How does a small protein grip a surface where oily side chains lie next to charged ones? Covering the oily groups shields them from water, but any charge buried along with them needs a new partner. That is the problem posed by a mostly helical site on an NAD-dependent epimerase/dehydratase family protein from Morganellaceae. The binder is a nanobody of 112 residues.

Target sequence: MGKKRILVLGANSYIGQNLLPALIKQGHMITAATRQLDWARAQNWPNTQCCYVDLRAAKTLNNIMTNIDIVYFLVHSMSANNNLIEQECLAALNVKNVLKHSQVKQVIYLSALQNHCCHSQHLMARKLTGEILRESKIPLT

Starting nanobody: EVQLVESGGGLVQAGGSLRLSCVASGITVSEGILAWYRQPPGNERDWVATIIRRYLFYADSVKGRFTVSRDNAKNTLYLQMNSLEPEDTATYYCWDKQNKIWGQGTLVTVSS

Folding the sequences together gives this model.
Amino acid sequence: MGKKRILVLGANSYIGQNLLPALIKQGHMITAATRQLDWARAQNWPNTQCCYVDLRAAKTLNNIMTNIDIVYFLVHSMSANNNLIEQECLAALNVKNVLKHSQVKQVIYLSALQNHCCHSQHLMARKLTGEILRESKIPLT
Amino acid sequence: EVQLVESGGGLVQAGGSLRLSCVASGITVSEGILAWYRQPPGNERDWVATIIRRYLFYADSVKGRFTVSRDNAKNTLYLQMNSLEPEDTATYYCWDKQNKIWGQGTLVTVSS
Repeated sequence: MGKKRILVLGANSYIGQNLLPALIKQGHMITAATRQLDWARAQNWPNTQCCYVDLRAAKTLNNIMTNIDIVYFLVHSMSANNNLIEQECLAALNVKNVLKHSQVKQVIYLSALQNHCCHSQHLMARKLTGEILRESKIPLT
Repeated sequence: EVQLVESGGGLVQAGGSLRLSCVASGITVSEGILAWYRQPPGNERDWVATIIRRYLFYADSVKGRFTVSRDNAKNTLYLQMNSLEPEDTATYYCWDKQNKIWGQGTLVTVSS
């Protein structure tokens, strides 16, 4: 069976908007998770279930990974304030905790390319996010 | 059950030093998102410092004077406060962001 059940965290991101049509074309069953639920439903993606998820609120992740084979993690903060790394670390910890009790076989972490070499907070947050997700024991690409 | 217990507060003269401790139970201090906050008399709680794994972050008002560290064997977070000023007078709290748990606080009074 070539069809997979795929969860996309951050479906409203630039990468997510380009990724979802490609996954749908391949015949996969998609769960598009976002804080912007009304926006996601308005996209009318075929074979796609939309749900509300706020990664900083652990309760919104309850049961989100039931029967999910692959998770795409596309979420990042664009804020360059004092809480950037704290917010991204919290999100990663909440996702790791749910992954540890799931049957997910692979996590794919796609981060936006950094065009500013002086944005050390964004680089630290991305590195820390990858480290935390790897602690789930699920292969990370 | 997550619990945070601060200690080490007291009265100190301006220019002096004090070390606060936050003993944790129910979490591992090396794996969490932990912070120090302070509440000056009659004011809101203000962020002081955060430790996340190997990274340390400080409010501008304390940078260079305060240092966060931890002792993993004792599951304890520390705040070393040097060059204290009367404006540093506050109740200092330990905060666990992941579980949203505050300690009970420890009072620091800096006299001129």

Every structure and every effect on binding described here is a computer prediction, and none comes from measurement. Residues are numbered sequentially along each chain, without an antibody numbering scheme. CDR1, CDR2 and CDR3 are the nanobody's variable loops.

The target presents I85, C89, L90, L93, M124 and L128 among the charges of E86, K96, K127, E131 and E135. Each design is built from, and compared with, the reference: the best sequence up to that point, beginning with the starting nanobody.

What happens when the binder takes T50P, R54Y and F57I together in CDR2?

Result: The design scores far below the reference, and the model cannot place it reliably on the target. In the reference, binder T50 only grazes target E86, R54 forms a salt bridge with target E131, and F57 rests against target I85. Tyrosine cannot supply the positive charge, isoleucine lacks the broad ring, and proline may distort the backbone. Any of these could be responsible.

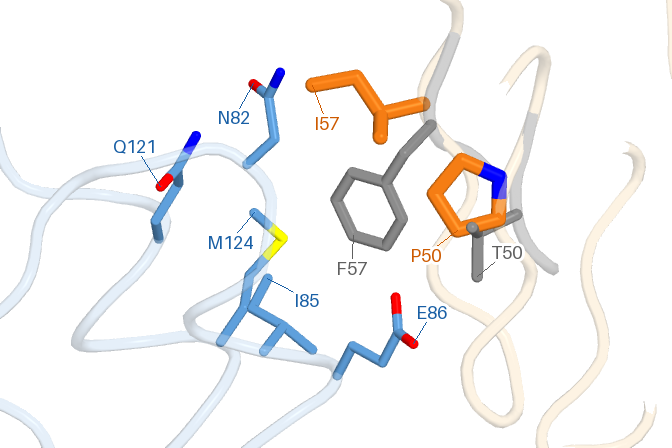
F57I and T50P near target I85, E86 and M124, with the variant laid onto the reference pose; close-ups show old side chains in gray, new ones in orange and target residues in blue. These views use one predicted model apiece and draw its polar contacts as dashes; the text goes by what most predictions agree on, which may be fewer bonds.

How does the binder fare with R54H in CDR2 and Q98W in CDR3?

Result: The pair is predicted to diminish binding, and the new contacts are uncertain. Histidine is shorter than arginine and mostly uncharged at neutral pH, so it is probably a poor partner for target E131. Binder Q98 lies against target L90 and L93. Tryptophan might suit leucines chemically but could be too bulky here, and the two effects cannot be separated.

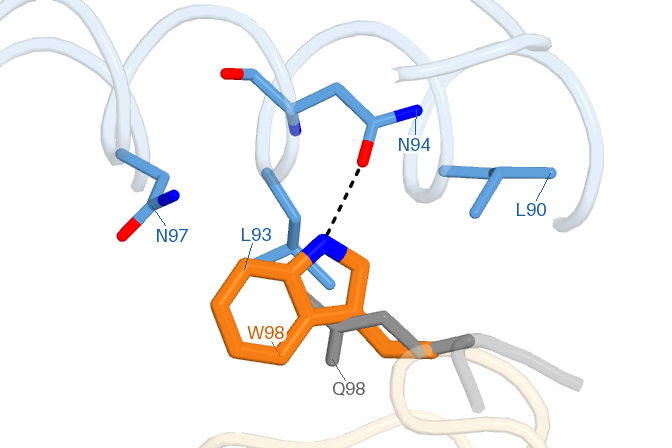
Q98W beside target L90, L93, N94 and N97.

What about I33S in CDR1 with R53V in CDR2?

Result: The calculation strongly disfavors this design and finds no dependable bound arrangement. In the reference, binder I33 covers target E86, C89, L90 and L93, a largely nonpolar patch that a small, polar serine would leave exposed. Binder R53 touches target L128 and pairs with E135, although it also sits near the like charge of K96. Valine removes that possible repulsion but gives up the salt bridge too.

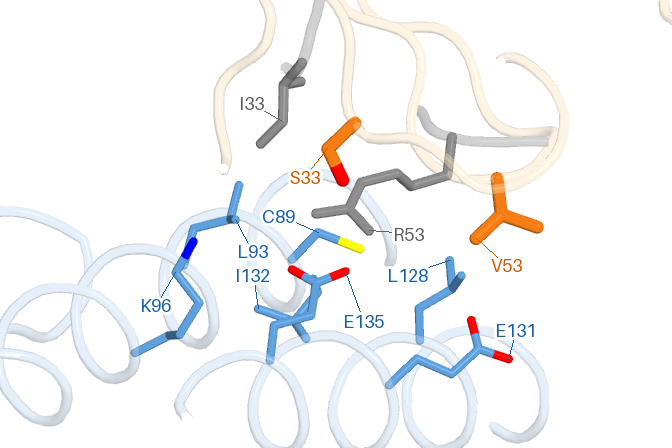
R53V and I33S with target C89, L93, K96, L128 and E135.

And if the same binder positions take I33V and R53P?

Result: Binding is predicted to weaken sharply, again without a trustworthy pose. Valine keeps the nonpolar character of I33 but has less reach toward target L90 and L93. Proline cannot pair with target E135 and restricts the CDR2 backbone. This design and the previous one both remove R53, so neither shows how well position 33 alone tolerates a smaller residue.

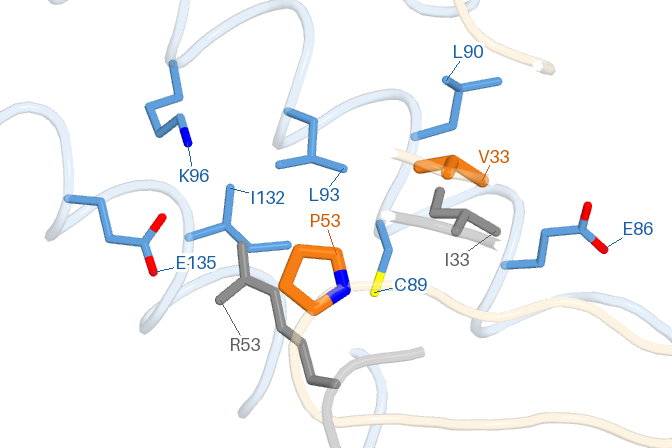
I33V and R53P with target E86, L90, L93, K96 and E135.

What does T50S do by itself in CDR2?

Result: It is predicted to strengthen binding, and this design becomes the reference. Where threonine only brushes target E86, serine makes a hydrogen bond to it. Both residues have a hydroxyl, so dropping the methyl group presumably gives it room to approach the carboxylate.

The neighbors adjust as well. Binder framework residue Y37 gains a hydrogen bond to E86, and binder Y55 now lies against target E131 and hydrogen bonds to it. Meanwhile binder I52 leaves target I85 and E86, and binder K97 loses its salt bridge to E86. In effect, this glutamate exchanges a charged partner for hydroxyl donors.

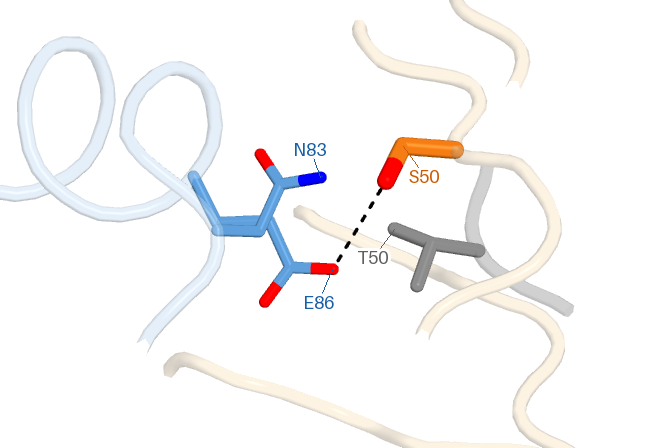
T50S next to target N83 and E86.

How do I52Y, R54P and L56R work out, all in CDR2?

Result: Together they are predicted to be very damaging, and no convincing complex emerges. Binder I52 sits against target C89 and L128, where tyrosine would bring both bulk and a polar hydroxyl into nonpolar surroundings. R54P removes the salt bridge to target E131 and constrains the loop. Binder L56 makes only glancing contact with target Q121 and M124, so the effect of arginine there is hard to judge.

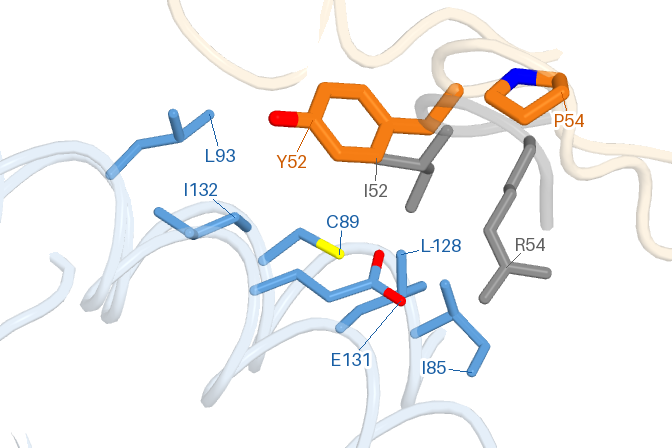
I52Y and R54P with target C89, L93, L128, E131 and I132.

What follows from S50A alone?

Result: This design scores far below the reference, and its position on the target is unresolved. Alanine is serine without the hydroxyl, so it cannot keep the hydrogen bond from binder position 50 to target E86. The likely lesson is that small size is not enough, and that a polar group matters beside this carboxylate.

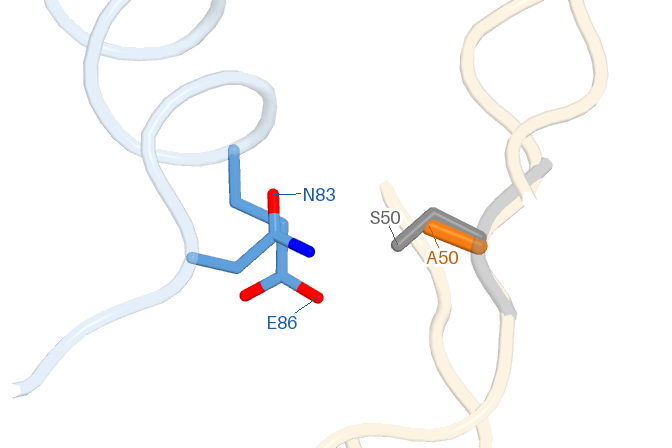
S50A near target N83 and E86, with the variant laid onto the reference pose.

What comes of V29I in CDR1 combined with I52F and Y55F in CDR2?

Result: The combination is predicted to diminish binding greatly, leaving no pose firm enough to interpret. Binder V29 has no lasting contact with the target. I52F puts a larger side chain beside target C89 and L128. Y55F keeps the ring that lies along target M124, K127, L128 and E131, but removes the hydroxyl that bonds to E131. These contacts do not reveal which replacement, or which combination, causes the drop.

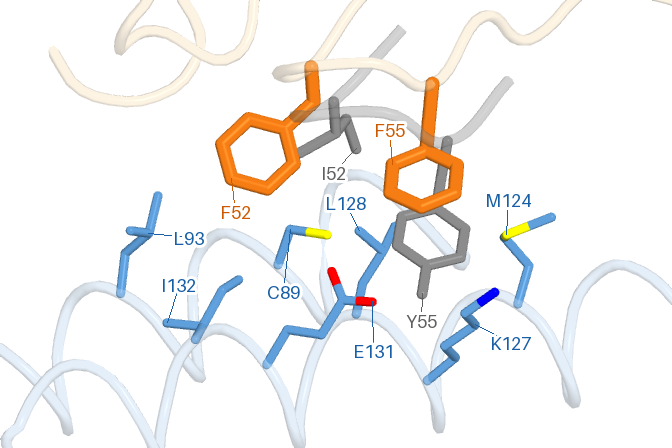
I52F and Y55F with target C89, L93, M124, L128 and E131.

How does the binder respond to Y55D on its own?

Result: The replacement is heavily disfavored by the calculation, which no longer settles on a binding mode. Aspartate is too short and polar to stand in for a ring across target M124, L128 and the stems of K127 and E131. It would also put a negative charge near E131. Lost nonpolar contact and repulsion probably both contribute, and nearby K127 apparently does not compensate.

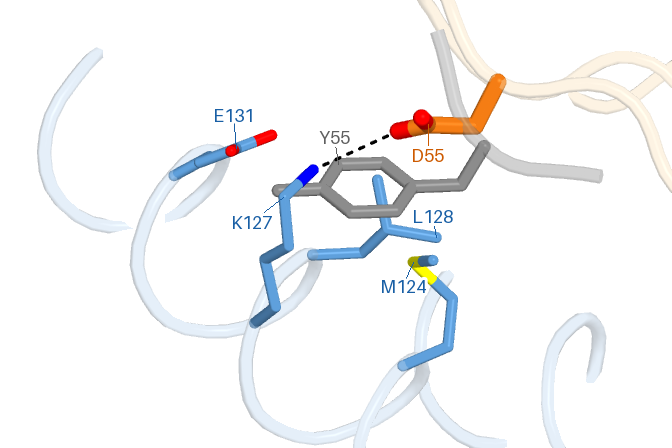
Y55D beside target M124, K127, L128 and E131.

What if the neighboring CDR2 arginines change through R53Y and R54N?

Result: A large loss of binding is predicted, with no reliable placement of the nanobody. In the reference, binder R53 pairs with target E135 and R54 with target E131. Tyrosine and asparagine can donate hydrogen bonds, but neither has a positive charge. This suggests that the acidic edge of the site needs charged partners, though the share of each arginine is unknown.

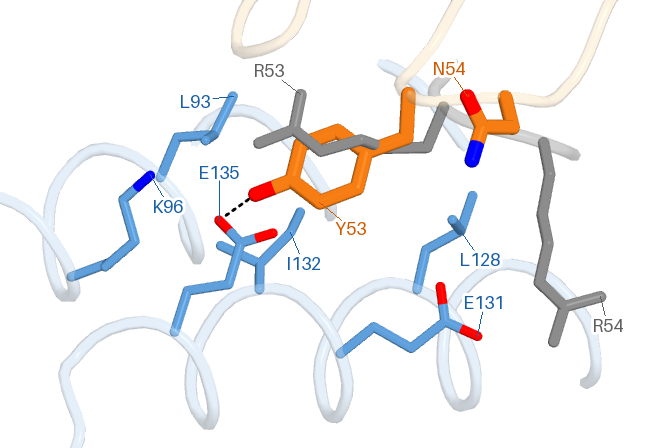
R53Y and R54N with target K96, L128, E131 and E135.

What is the effect of Y55F in CDR2 together with K97A in CDR3?

Result: The pair is predicted to be advantageous, and both replacements pass into the new reference. Binder F55 keeps the tyrosine's contacts with target M124, K127, L128 and E131 while giving up the hydrogen bond, so the ring appears to be the important part. Binder K97, already without its salt bridge, lies against target E86, Q87 and L90, whereas alanine touches only E86. Removing a long, unpaired charge from the interface may help.

Binder I33 also loses contact with target E86 and L93, and the hydrogen bond from S50 to E86 is absent in this model, so that bond cannot be the whole story of position 50. The contacts do not readily explain the gain, and neither replacement can take sole credit.

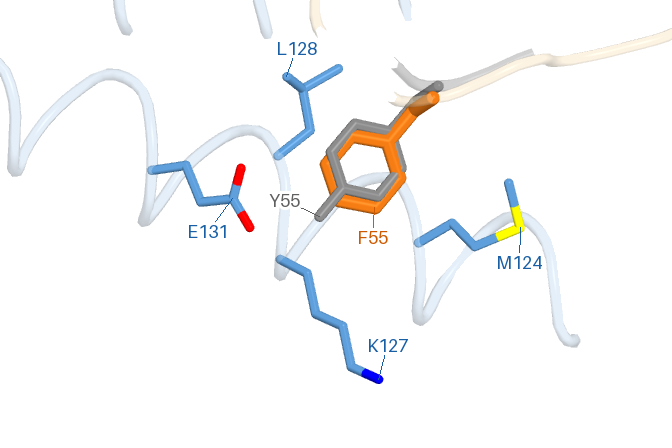
Y55F against target M124, K127, L128 and E131.

Where do R54K and F55M leave the design?

Result: It scores below the reference. Lysine preserves the charge at binder position 54, yet it makes no steady contact with the target, and the salt bridge to E131 disappears. Arginine's longer reach and broad charged end may be what that pairing requires. Binder M55 still meets target M124, K127 and L128 but no longer E131. Binder I33 regains target L93, which is evidently not enough to offset these changes.

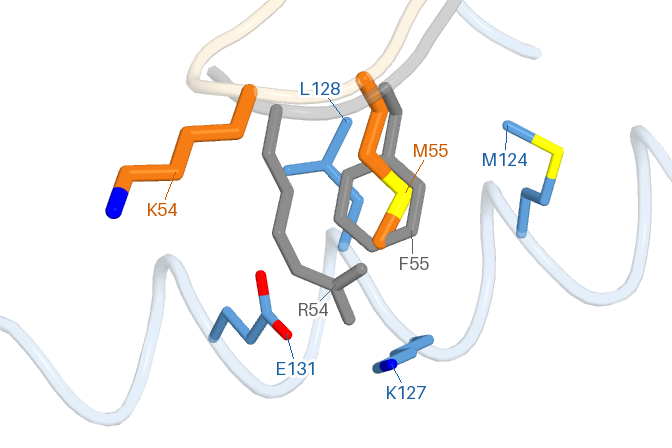
F55M and R54K with target M124, K127, L128 and E131.

And F55M paired with F57I?

Result: Binding is predicted to weaken considerably, and the nanobody shifts on the target. In the reference, binder F57 spans target I85, Q121, M124, A125 and L128. Isoleucine reaches only N82 and I85, while binder M55 moves away from K127 and E131 to touch I85, M124, A125 and L128, partly occupying the vacated surface.

Binder I33 and I52 gain contact with target E86, but the hydrogen bonds from binder Y37 to E86 and from binder Y58 to target Q121, the latter involving the backbone, are lost. Binder R54 also ends up near the like charge of target K127. The two rings probably hold the loop in register in a way these other nonpolar side chains cannot.

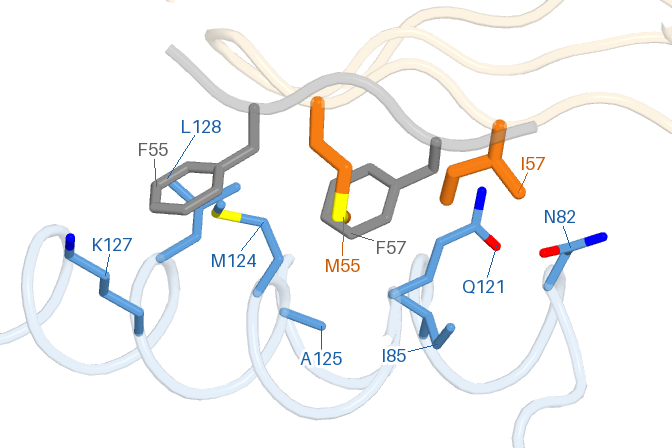
F55M and F57I with target N82, I85, M124, A125 and L128.

What do Q98E and K100L do in CDR3?

Result: They are predicted to be severely damaging, although the contacts change little and do not explain a drop this large. Binder E98 touches target L93 just as glutamine does. Binder K100 skims target L90, leucine makes no steady contact, and binder I33 regains target L93. Placing a negative charge against a leucine while removing a nearby positive one may be costly, but that is conjecture.

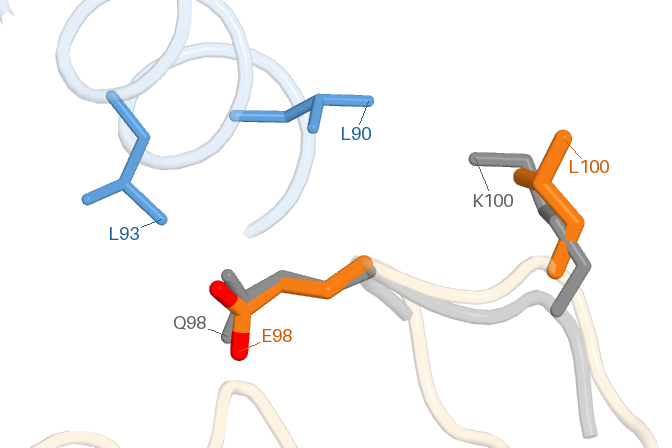
Q98E and K100L near target L90 and L93.

How does the binder do with G32A in CDR1 plus I52F and L56I in CDR2?

Result: This set is predicted to boost binding, and all three replacements are kept. Binder F52 retains the isoleucine's contacts with target C89 and L128 and extends to L93 and I132, plausibly filling the nonpolar space between the helices. Binder position 32 has no steady target contact before or after, and I56 grazes target Q121 and M124 as lightly as leucine does.

Elsewhere, binder I33 and Y37 gain contact with target E86, and Y37 adds a hydrogen bond to target N83. Binder R53 leaves target L128 and Q98 leaves L93. F52 offers the most visible explanation, but it is never tested alone. I52F and Y55F also occur in the strongly disfavored design with V29I, so their value seems to depend on the surrounding sequence.

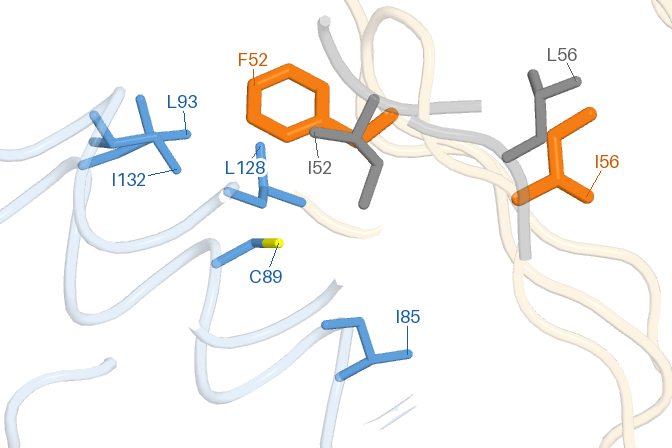
I52F and L56I with target I85, C89, L93, L128 and I132.

This design is the best overall. It carries G32A, T50S, I52F, Y55F, L56I and K97A and scores far above the starting nanobody, although its predicted interface is only moderately confident.

Final nanobody: EVQLVESGGGLVQAGGSLRLSCVASGITVSEAILAWYRQPPGNERDWVASIFRRFIFYADSVKGRFTVSRDNAKNTLYLQMNSLEPEDTATYYCWDAQNKIWGQGTLVTVSS

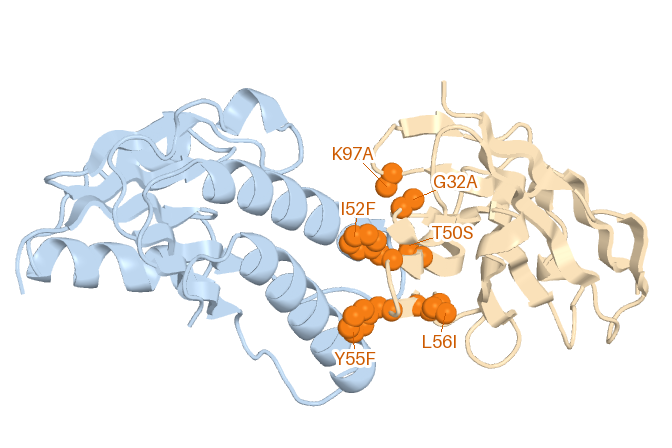
The final complex, with the target in pale blue, the binder in pale orange and side chains that differ from the start as orange spheres.

What, then, does this target want from a binder? The predictions favor a nonpolar core built largely from CDR2 rings: F52 against target C89, L93, L128 and I132, F55 along target M124, K127 and L128, and F57 across target I85, M124 and A125. Binder I33 extends this cover to target L90.

Around that core, they favor well-matched polar partners. Target E86 takes hydrogen bonds from binder Y37, W95 and S50 in the final model, with a small A97 alongside. Binder R53 and R54 pair with target E135 and E131, despite nearby target lysines. At the rim, binder W47 and D60 meet the target loop at N81, and Y58 bonds to target Q121.

The clearest replacements to avoid, each tested alone, are alanine at binder position 50 and aspartate at 55. With less certainty, because the changes come in groups, the predictions also argue against removing either arginine, shrinking I33, trading the rings at 55 and 57 for nonaromatic side chains, putting proline into CDR2, and combining Q98E with K100L.